# Mutating a helical minibinder against a Prevotella thioesterase domain

The target, a thioesterase domain-containing protein from Prevotella: MDSKHIINPWKEVEGYDCFGCSPDNPLGLHMEFQEEGEDIVCHWHPQAHFQGWVNTMHGGILSTLCDETAGWVVFRKLQTTGVTTRLDVHYKKPVMTTDDTITIRGHVIGQKRNLVTVAVTIQNQCGDTCVTCEATYYTFPPEKAREMGFTHCRVEGE

The starting minibinder, 78 residues long: GEEEKEFEDLLDMAIDLYEEYGEEMSFEEIKEQFRYLFNIYFLFSPSKPSKEEKDKMFEKLVRLLREYAREREEERAQ

The predicted pose of the binder on its target:
């Protein structure tokens, strides 16, 4: 399956320093995203300073990985921005701070008017599903999205 | 005008929340989620209304939402 790098739509927005995706936030997660068919995918490396219990990823950080991924599904698939209204997160298997690359993967599973539901999973390097999430986003009309600094979300080559 | 468009956007937002969550959340819970999104909407608004102006608009929108919810319940009962 072809994987295409998604160009960060927020880099030129004044004041942008997102904890999830800004490459310049020194405290941030530095998430980067690929498009693989209907999926939005982040390959991410756990680090020791994100621990909750000894050597385990903090559950709040795992939920942030899910939330950010769902946001990027909205940016890319719906070409707008939105606000999280709900995260329903289920922790099934620990993610260790010593794990190598984990994969966060999201796709749209439903839409009613301006509310979108995104399914997100986190898999470890062995392919185990460690976290599942259903995220609900309120999406804005295009004019309002532009006021928030969003214009478009493209992949390389578009 | 622009203020009428903002009012229409926010009324749509309130209705969307009711249609999505009305079977699982109380009206008051929906109202508080709407309040959260309402405040975010104005963080990036060029209009810059005062707190008093926002409060008055919010109260009017909640009243309209309550009327909408009542009409939906009456339609389902028929």
């Amino acid at each position: 399956m072809d994987s295409k790098h998604i160009i960060n739509p927020w880099k030129e927005v004044e004041g942008y320093d997102c904890f999830g995706c800004s490459p310049d936030n020194p405290l941030g997660l530095h998430m980067e995203f690929q498009e693989e068919g209907e999926d939005i995918v982040c390959h991410w490396h756990p680090q020791a300073h994100f621990q909750g219990w000894v050597n385990t990823m903090h559950g709040g950080i795992l939920s942030t990985l899910c939330d950010e991924t769902a946001g990027w599904v909205v940016f890319r698939k719906l070409q707008t921005t939105g606000v999280t209204t709900r995260l329903d997160v289920h922790y099934k298997k620990p993610v260790m701070t010593t794990d190598d690359t984990i994969t966060i993967r999201g796709h749209v599973i439903g839409q009613k008017r301006n509310l979108v539901t995104v399914a997100v999973t986190i898999q470890n390097q062995c392919g185990d599903t460690c976290v599942t999430c259903e995220a609900t986003y309120y999406t804005f009309p295009p004019e309002k999205a532009r006021e928030m600094g969003f214009t478009h979300c493209r992949v390389e080559g578009e | 005008g622009e203020e009428e468009k903002e009012f229409e956007d926010l009324l749509d937002m309130a209705i969307d929340l009711y249609e999505e969550y009305g079977e699982e959340m109380s009206f008051e819970e929906i109202k508080e989620q709407f309040r959260y999104l309402f405040n975010i909407y104005f963080l990036f608004s060029p209009s810059k209304p005062s707190k008093e102006e926002k409060d008055k608009m919010f109260e009017k929108l909640v009243r309209l939402l309550r009327e909408y919810a009542r009409e939906r319940e009456e339609e389902r009962a028929q």

The site was a patch of β-strands carrying target V83, T85, R86, L115, T136 and Y138. A basic stretch, K112 to N114, bordered it, as did a loop bearing F140 and P141 that led into a helix with K144, E147 and M148. Below, residues numbered 83 and above are the target's, and all lower numbers are the binder's.

From the binder's first helix, D12, D16 and E20 met the basic stretch, M13 lay against Y138, and Y21 reached T85 and R86. The second helix laid Y36, L37 and I40 over the strands and brought Y41 and F44 up to the target helix.

All structures and changes in binding described here were computed, not measured. Each trial was built on the current lead, the best design up to that point, and compared with it.

## The first helix and the basic stretch

In trial 1, E19Y and E24R went into the binder, and predicted affinity for the target held. E19 had only grazed target K112, whereas the tyrosine lay against R113. Reversing the charge at 24 removed the salt bridge to target R86, and the hydrogen bonds from Y21 and Q33 to T85 also went. Gains and losses may have cancelled, and the starting design remained the current lead.

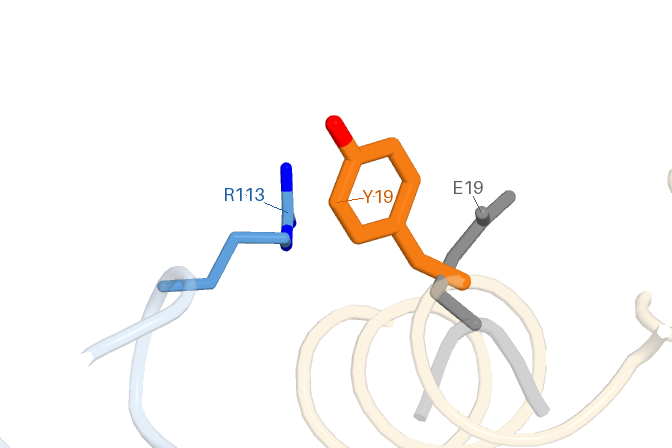
E19Y beside target R113, with the old side chain in gray, the new one in orange and the target in blue. Only one of the repeated predictions is pictured each time, with dashes for its possible hydrogen bonds; the description keeps to bonds found in a majority of the models.

The modelled interaction between the target and the L17M variant of trial 2 was essentially unaffected. Leucine had brushed target L115, and the longer, more flexible methionine reached T85. That contact brought no clear advantage, and the mutation was not kept.

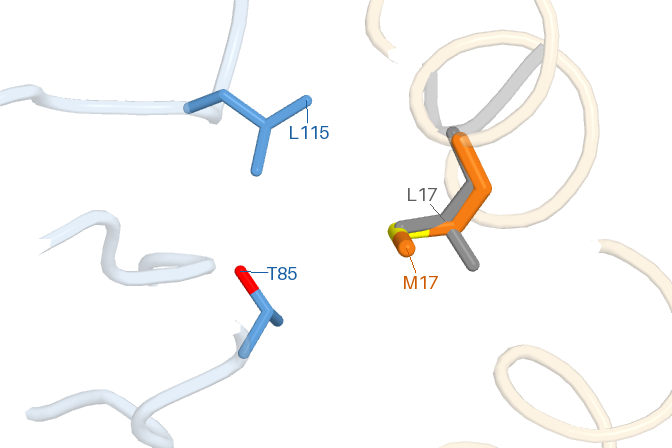
L17M with target T85 and L115.

In trial 3, the D16Y/E20D variant's predicted affinity decreased sharply. D16 had formed a salt bridge with target R113, hydrogen-bonded to N114 and touched Y138. Tyrosine still lay against R113 and hydrogen-bonded to it, but gave up the rest. The shorter D20 kept its contact with L115 and lost the salt bridge to K112. Removing a well-connected carboxylate at 16 seemed the likelier cause, although the pair did not isolate it.

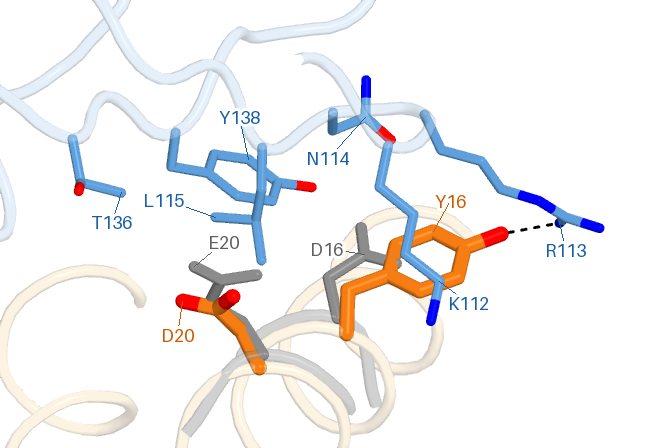
D16Y and E20D among target K112, R113, N114, L115, T136 and Y138.

## The second helix, from V83 to K144

With Y41D and F44K in trial 4, computed affinity fell steeply. The Y41 ring had rested against target F140 and K144. Aspartate paired with the lysine's charge but no longer reached F140. K44 still touched M148, although lysine is a poorer partner for methionine than a phenyl ring is. Across the site, D16 lost N114 and Y138. The new salt bridge evidently did not repay these losses.

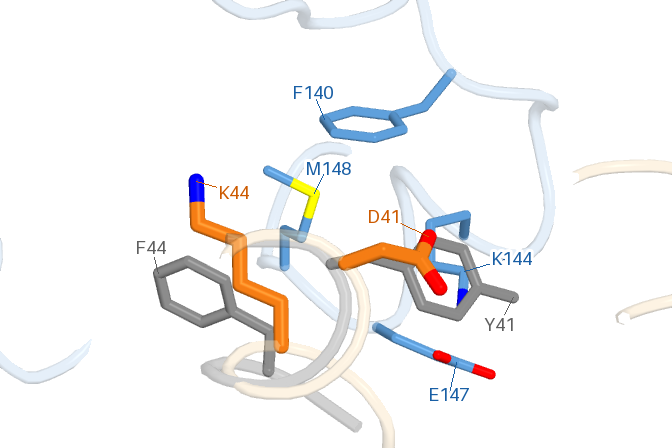
Y41D and F44K with target F140, K144, E147 and M148.

Trial 5 combined L17M with L37I, and the predicted interaction suffered. L37 had spanned target V83, T85 and Y138, and isoleucine let go of V83. Y21 lost its hydrogen bond to T85, while M17 found Y138 and new contacts formed around F140 and P141. Since L17M alone had been neutral, suspicion fell on L37I, whose β-branched shape probably fitted the strands less well.

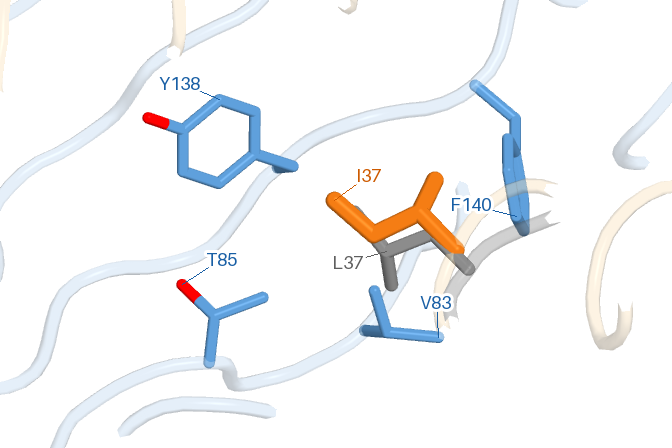
L37I with target V83, T85, Y138 and F140.

The I40L/Y41E variant of trial 6 showed a large decrease in expected affinity. Leucine at 40 preserved the contact with target V83. Glutamate at 41 lay along K144 and formed a salt bridge with it but abandoned F140, which F44 now touched. D16 again lost N114 and Y138, and Y36 slipped off V83. As in trial 4, an acid looked a poor exchange for the ring.

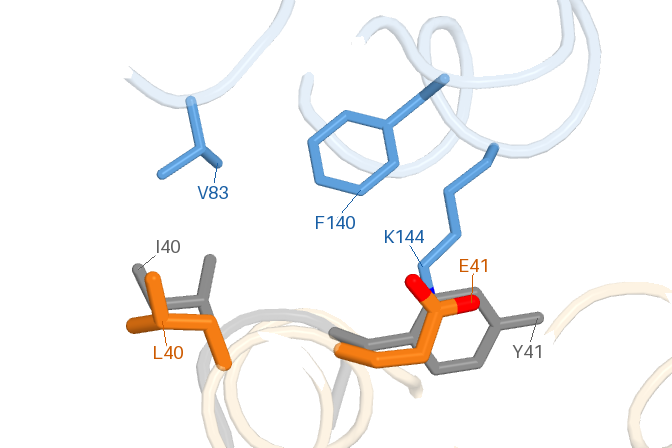
I40L and Y41E with target V83, F140 and K144.

When trial 7 put Y41E and P46V into the binder, predicted affinity fell. E41 again traded target F140 for a salt bridge to K144, and valine only skimmed E147, where proline had sat firmly. A repeated loss with a different partner mutation strengthened the case against Y41E. The starting design was still the current lead.

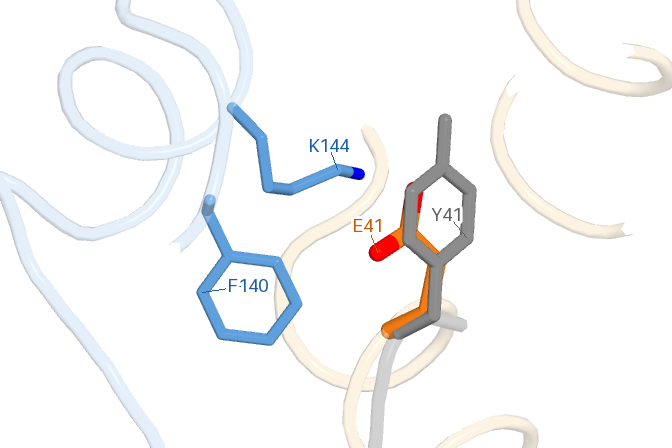
Y41E with target F140 and K144.

## Around the rim of the site

In trial 8, the modelled interaction with the E20P variant was little changed. Proline stayed against target L115 without the salt bridge to K112, and Y21 gained L115 while losing its hydrogen bond to T85. Proline usually disrupts helices, but may have been tolerated so near the end of this one. It was not kept, but it suggested that the charge at 20 was dispensable, pointing further to D16Y in trial 3.

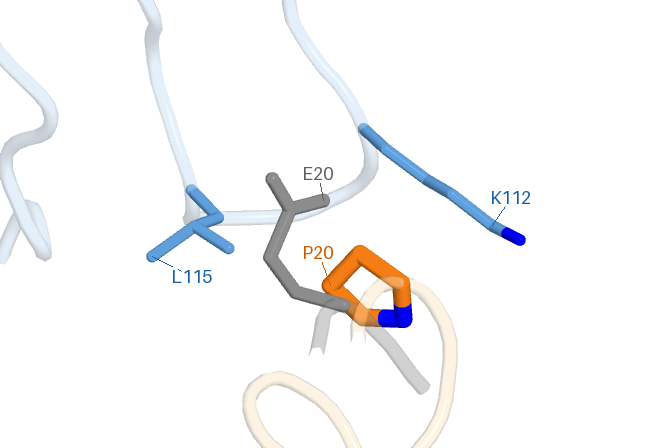
E20P with target K112 and L115.

The L17Q/F44W variant of trial 9 maintained its predicted affinity. Glutamine made only glancing contacts with the strands, while the broader tryptophan covered target E147 as well as M148. Against that, D16 and L37 both drew away from Y138. There appeared to be room for a larger ring at 44, but neither mutation was carried forward.

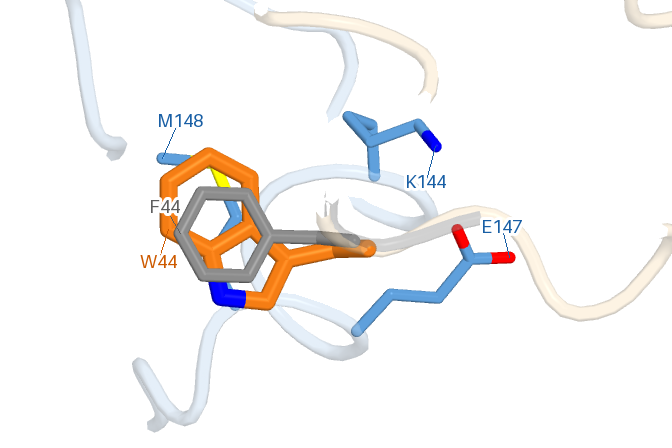
F44W with target K144, E147 and M148.

Trial 10 introduced D9M and Y21N, and computed affinity dropped. Methionine settled against target F140 and P141, a sensible hydrophobic match where aspartate had made little contact. The short asparagine, however, lost tyrosine's hydrogen bond to T85 and its contact with R86, and Y36 left V83. Losing the ring at 21 probably outweighed any gain at 9.

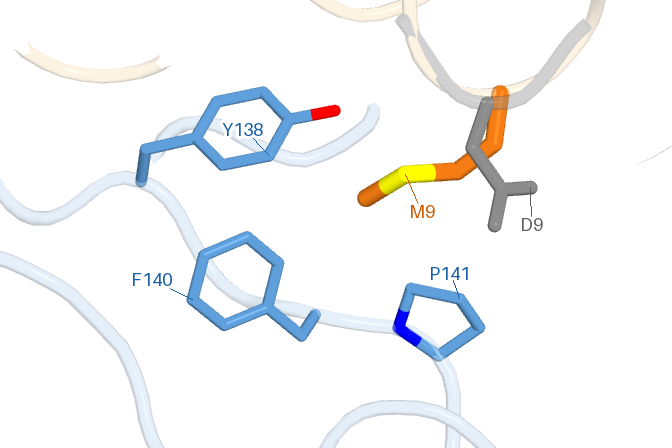
D9M with target Y138, F140 and P141.

In trial 11, the predicted interaction between the target and the E2Q variant benefited. E2 had made no persistent contact, and glutamine only just reached target E147. Elsewhere, Q33 closed against T85. Removing a negative charge near target E143 and E147 may have eased repulsion, but the contacts did not really explain the gain. This variant became the current lead.

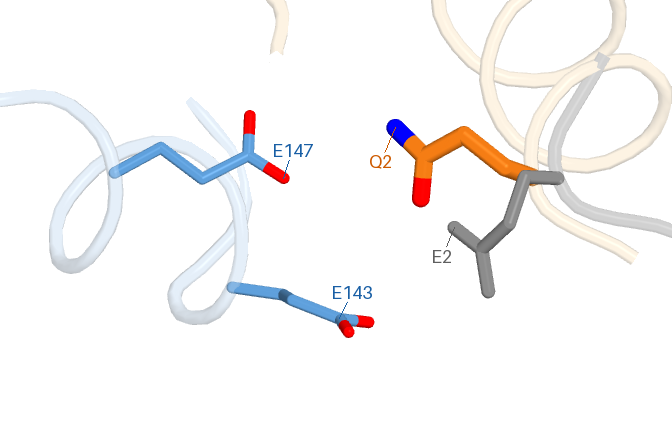
E2Q with target E143 and E147.

The Y21F/P46I variant of trial 12 maintained the predicted affinity of that lead and was not adopted. Without the hydroxyl, F21 could not hydrogen-bond to target T85, but its ring lay against R86. Isoleucine at 46 loosened the contact with E147. Set beside Y21N, this suggested that the ring at 21 mattered more than the hydroxyl.

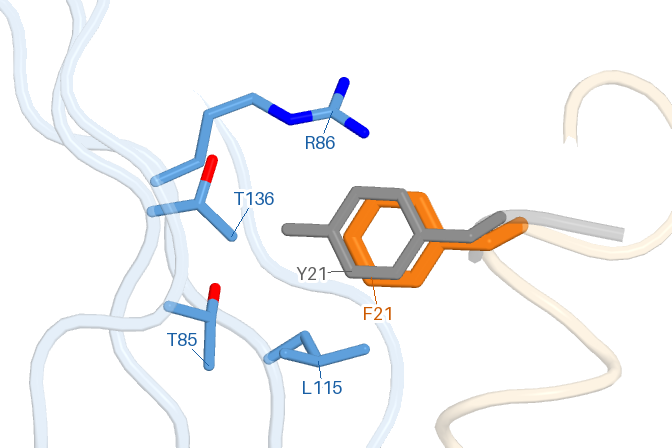
Y21F with target T85, R86, L115 and T136.

## The F140 loop and the target helix

When E19K and Y41R went in for trial 13, modelled affinity fell a long way. Arginine lost target F140 and placed a positive charge beside K144. K19 lost the hydrogen bond that the E19 backbone made to K112 in the current lead, and D16 lost its bond to N114. Variants with either charge at 41 had now fared badly, so the missing aromatic ring was a better common explanation than repulsion.

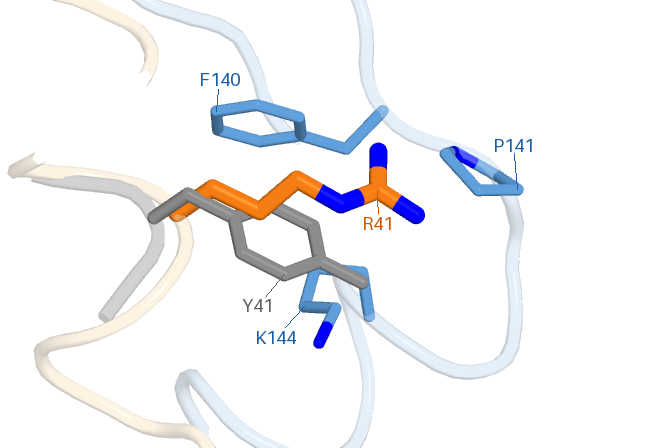
Y41R with target F140, P141 and K144.

Trial 14 paired Y36R with Y41W, and the predicted interaction improved. Tryptophan retained target F140 and K144, including the hydrogen bond from its own backbone to the lysine, and extended onto P141. Proline rings sit well against the flat face of an indole. R36 hydrogen-bonded to the backbone of target T84, which Y36 had scarcely touched, and S45 gained a bond to K144. Q33 released T85, and D16 released Y138. Either mutation could have supplied the gain, and both joined E2Q in the current lead.

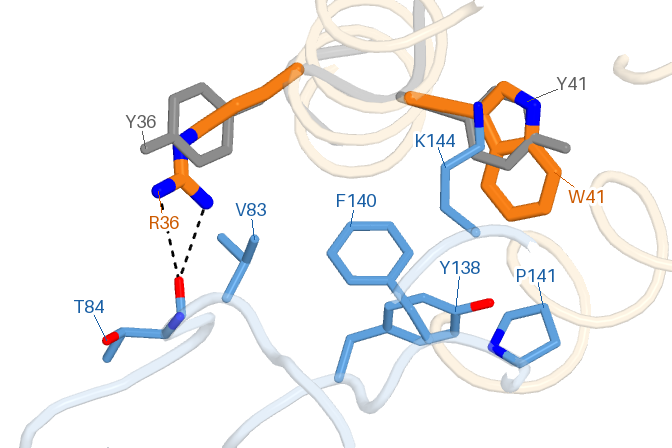
Y36R and Y41W with target V83, T84, Y138, F140, P141 and K144.

In trial 15, the L17V/S45T variant's computed affinity decreased. Threonine kept serine's hydrogen bond to target K144, so little visibly changed there. Valine at 17 lost touch with the target, and Y21, a helical turn away, came off T85 and R86 and moved its hydrogen bond to the T85 backbone. Leucine, methionine and glutamine had all been tolerated at 17, so the short, β-branched valine may have supported Y21 less well.

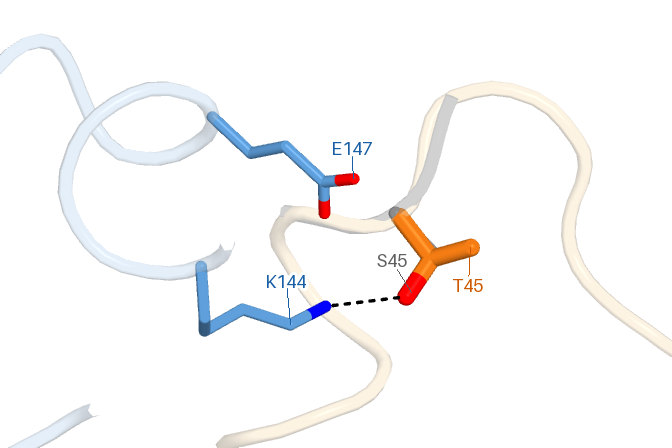
S45T with target K144 and E147.

With E19D and F44Y in trial 16, expected affinity held. The shorter acid at 19 lost its salt bridge and backbone hydrogen bond to target K112, while tyrosine sat on M148 as phenylalanine had. D16 regained Y138 and Q33 regained T85. Pairing with K112 again looked optional, and the current lead stayed as it was.

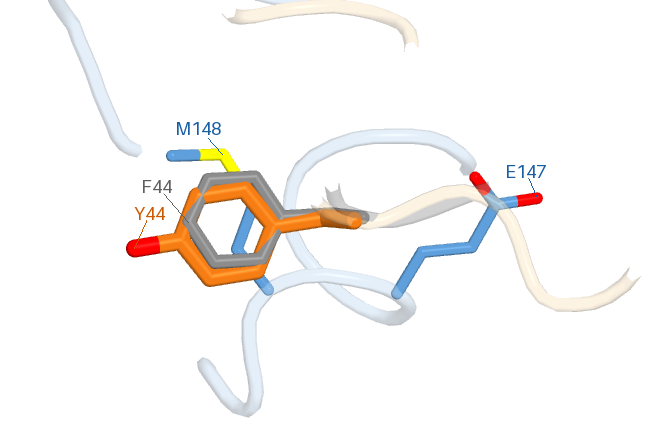
F44Y with target E147 and M148.

The predicted interaction with the W41S/K48G variant of trial 17 suffered badly. Serine still touched target K144 and kept the backbone hydrogen bond, but left F140 and P141, and P46 came away from E147. New polar contacts, from E6 to K144 and from S45 to E147, did not compensate. Position 48 made no lasting contact in either form, so loss of the indole was the likely cause, though glycine may also have loosened the binder's loop.

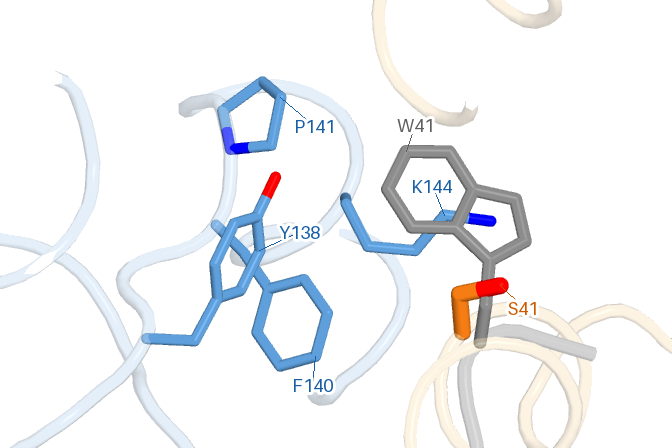
W41S with target Y138, F140, P141 and K144.

In trial 18, the I40F/F44L variant's modelled affinity decreased greatly. The local contacts did not explain this, since F40 added target F140 to V83 and L44 still met M148. Farther away, Y21 no longer lay against T85 and R86, while D16 gained Y138. The bulkier residue at 40 may have shifted how the binder sat, or position 44 may have needed its ring.

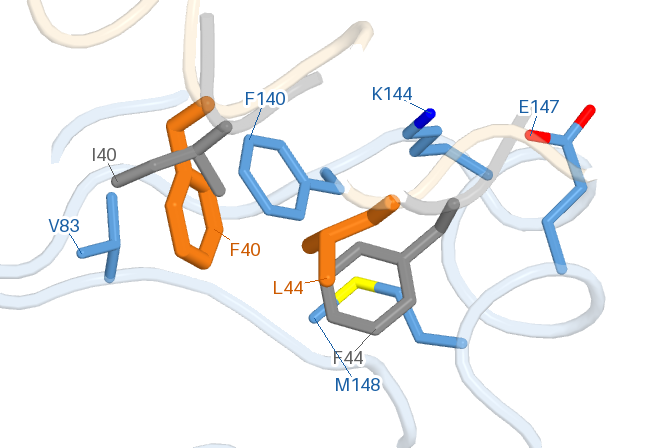
I40F and F44L with target V83, F140, K144, E147 and M148.

## The R113 loop and the neighbouring strands

When trial 19 put D16E and E20F into the binder, predicted affinity rose. Glutamate, a methylene longer than aspartate, preserved the salt bridge to target R113 and the hydrogen bond to N114, and added bonds to the N114 backbone and to Y138. E20 had been resting against the nonpolar L115, and phenylalanine suited that surface and extended to T136. M13 gained F140 and Q33 returned to T85, although S45 lost its bond to K144. The contributions of the two mutations could not be separated, and both were kept.

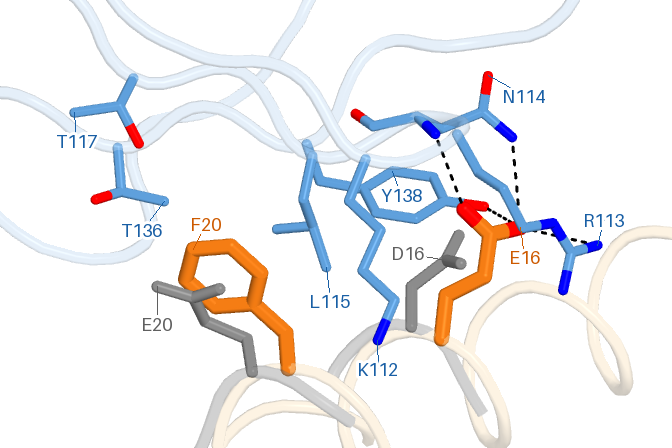
D16E and E20F among target K112, R113, N114, L115, T117, T136 and Y138.

## The interface as a whole

The best design carried E2Q, D16E, E20F, Y36R and Y41W. It was predicted to bind far better than the start, and its interface was modelled with confidence.

Its sequence: GQEEKEFEDLLDMAIELYEFYGEEMSFEEIKEQFRRLFNIWFLFSPSKPSKEEKDKMFEKLVRLLREYAREREEERAQ

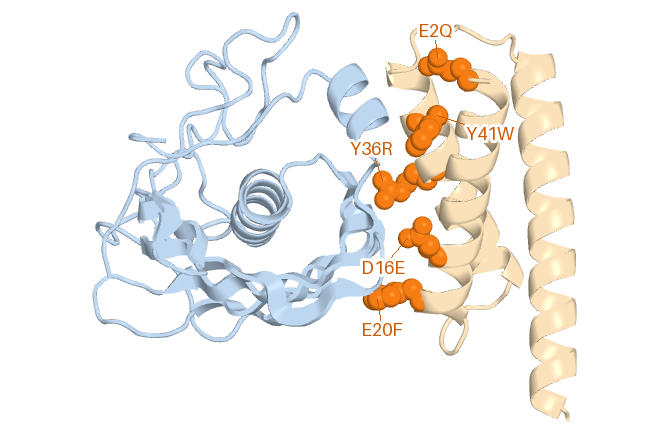
The final complex, with the target in pale blue, the binder in pale orange and the side chains that differ from the start as orange spheres.

The predictions most consistently favored a large aromatic residue at binder position 41, against target F140, P141 and K144. Tryptophan was in the best design, and every variant with an acid, arginine or serine there lost ground, even when a salt bridge formed. Across the site, they favored a carboxylate at 16 to engage R113 and N114, with D12 also pairing with R113. The best combination there was glutamate at 16 with phenylalanine at 20 over L115 and T136.

Between these anchors, the favored designs kept M13 on target Y138, an aromatic ring at 21 beside T85 and R86, leucine at 37 on the strands and isoleucine at 40 on V83. Arginine at 36 offered a bond to the T84 backbone, phenylalanine, tyrosine or tryptophan served at 44 against M148, and glutamine was preferred to glutamate at 2. Salt bridges to K112 seemed expendable. On the less certain evidence of paired mutations, the predictions argued against β-branching at 17 or 37, against moving the aromatic bulk from 44 to 40, and against giving up a well-seated ring for a charge pair.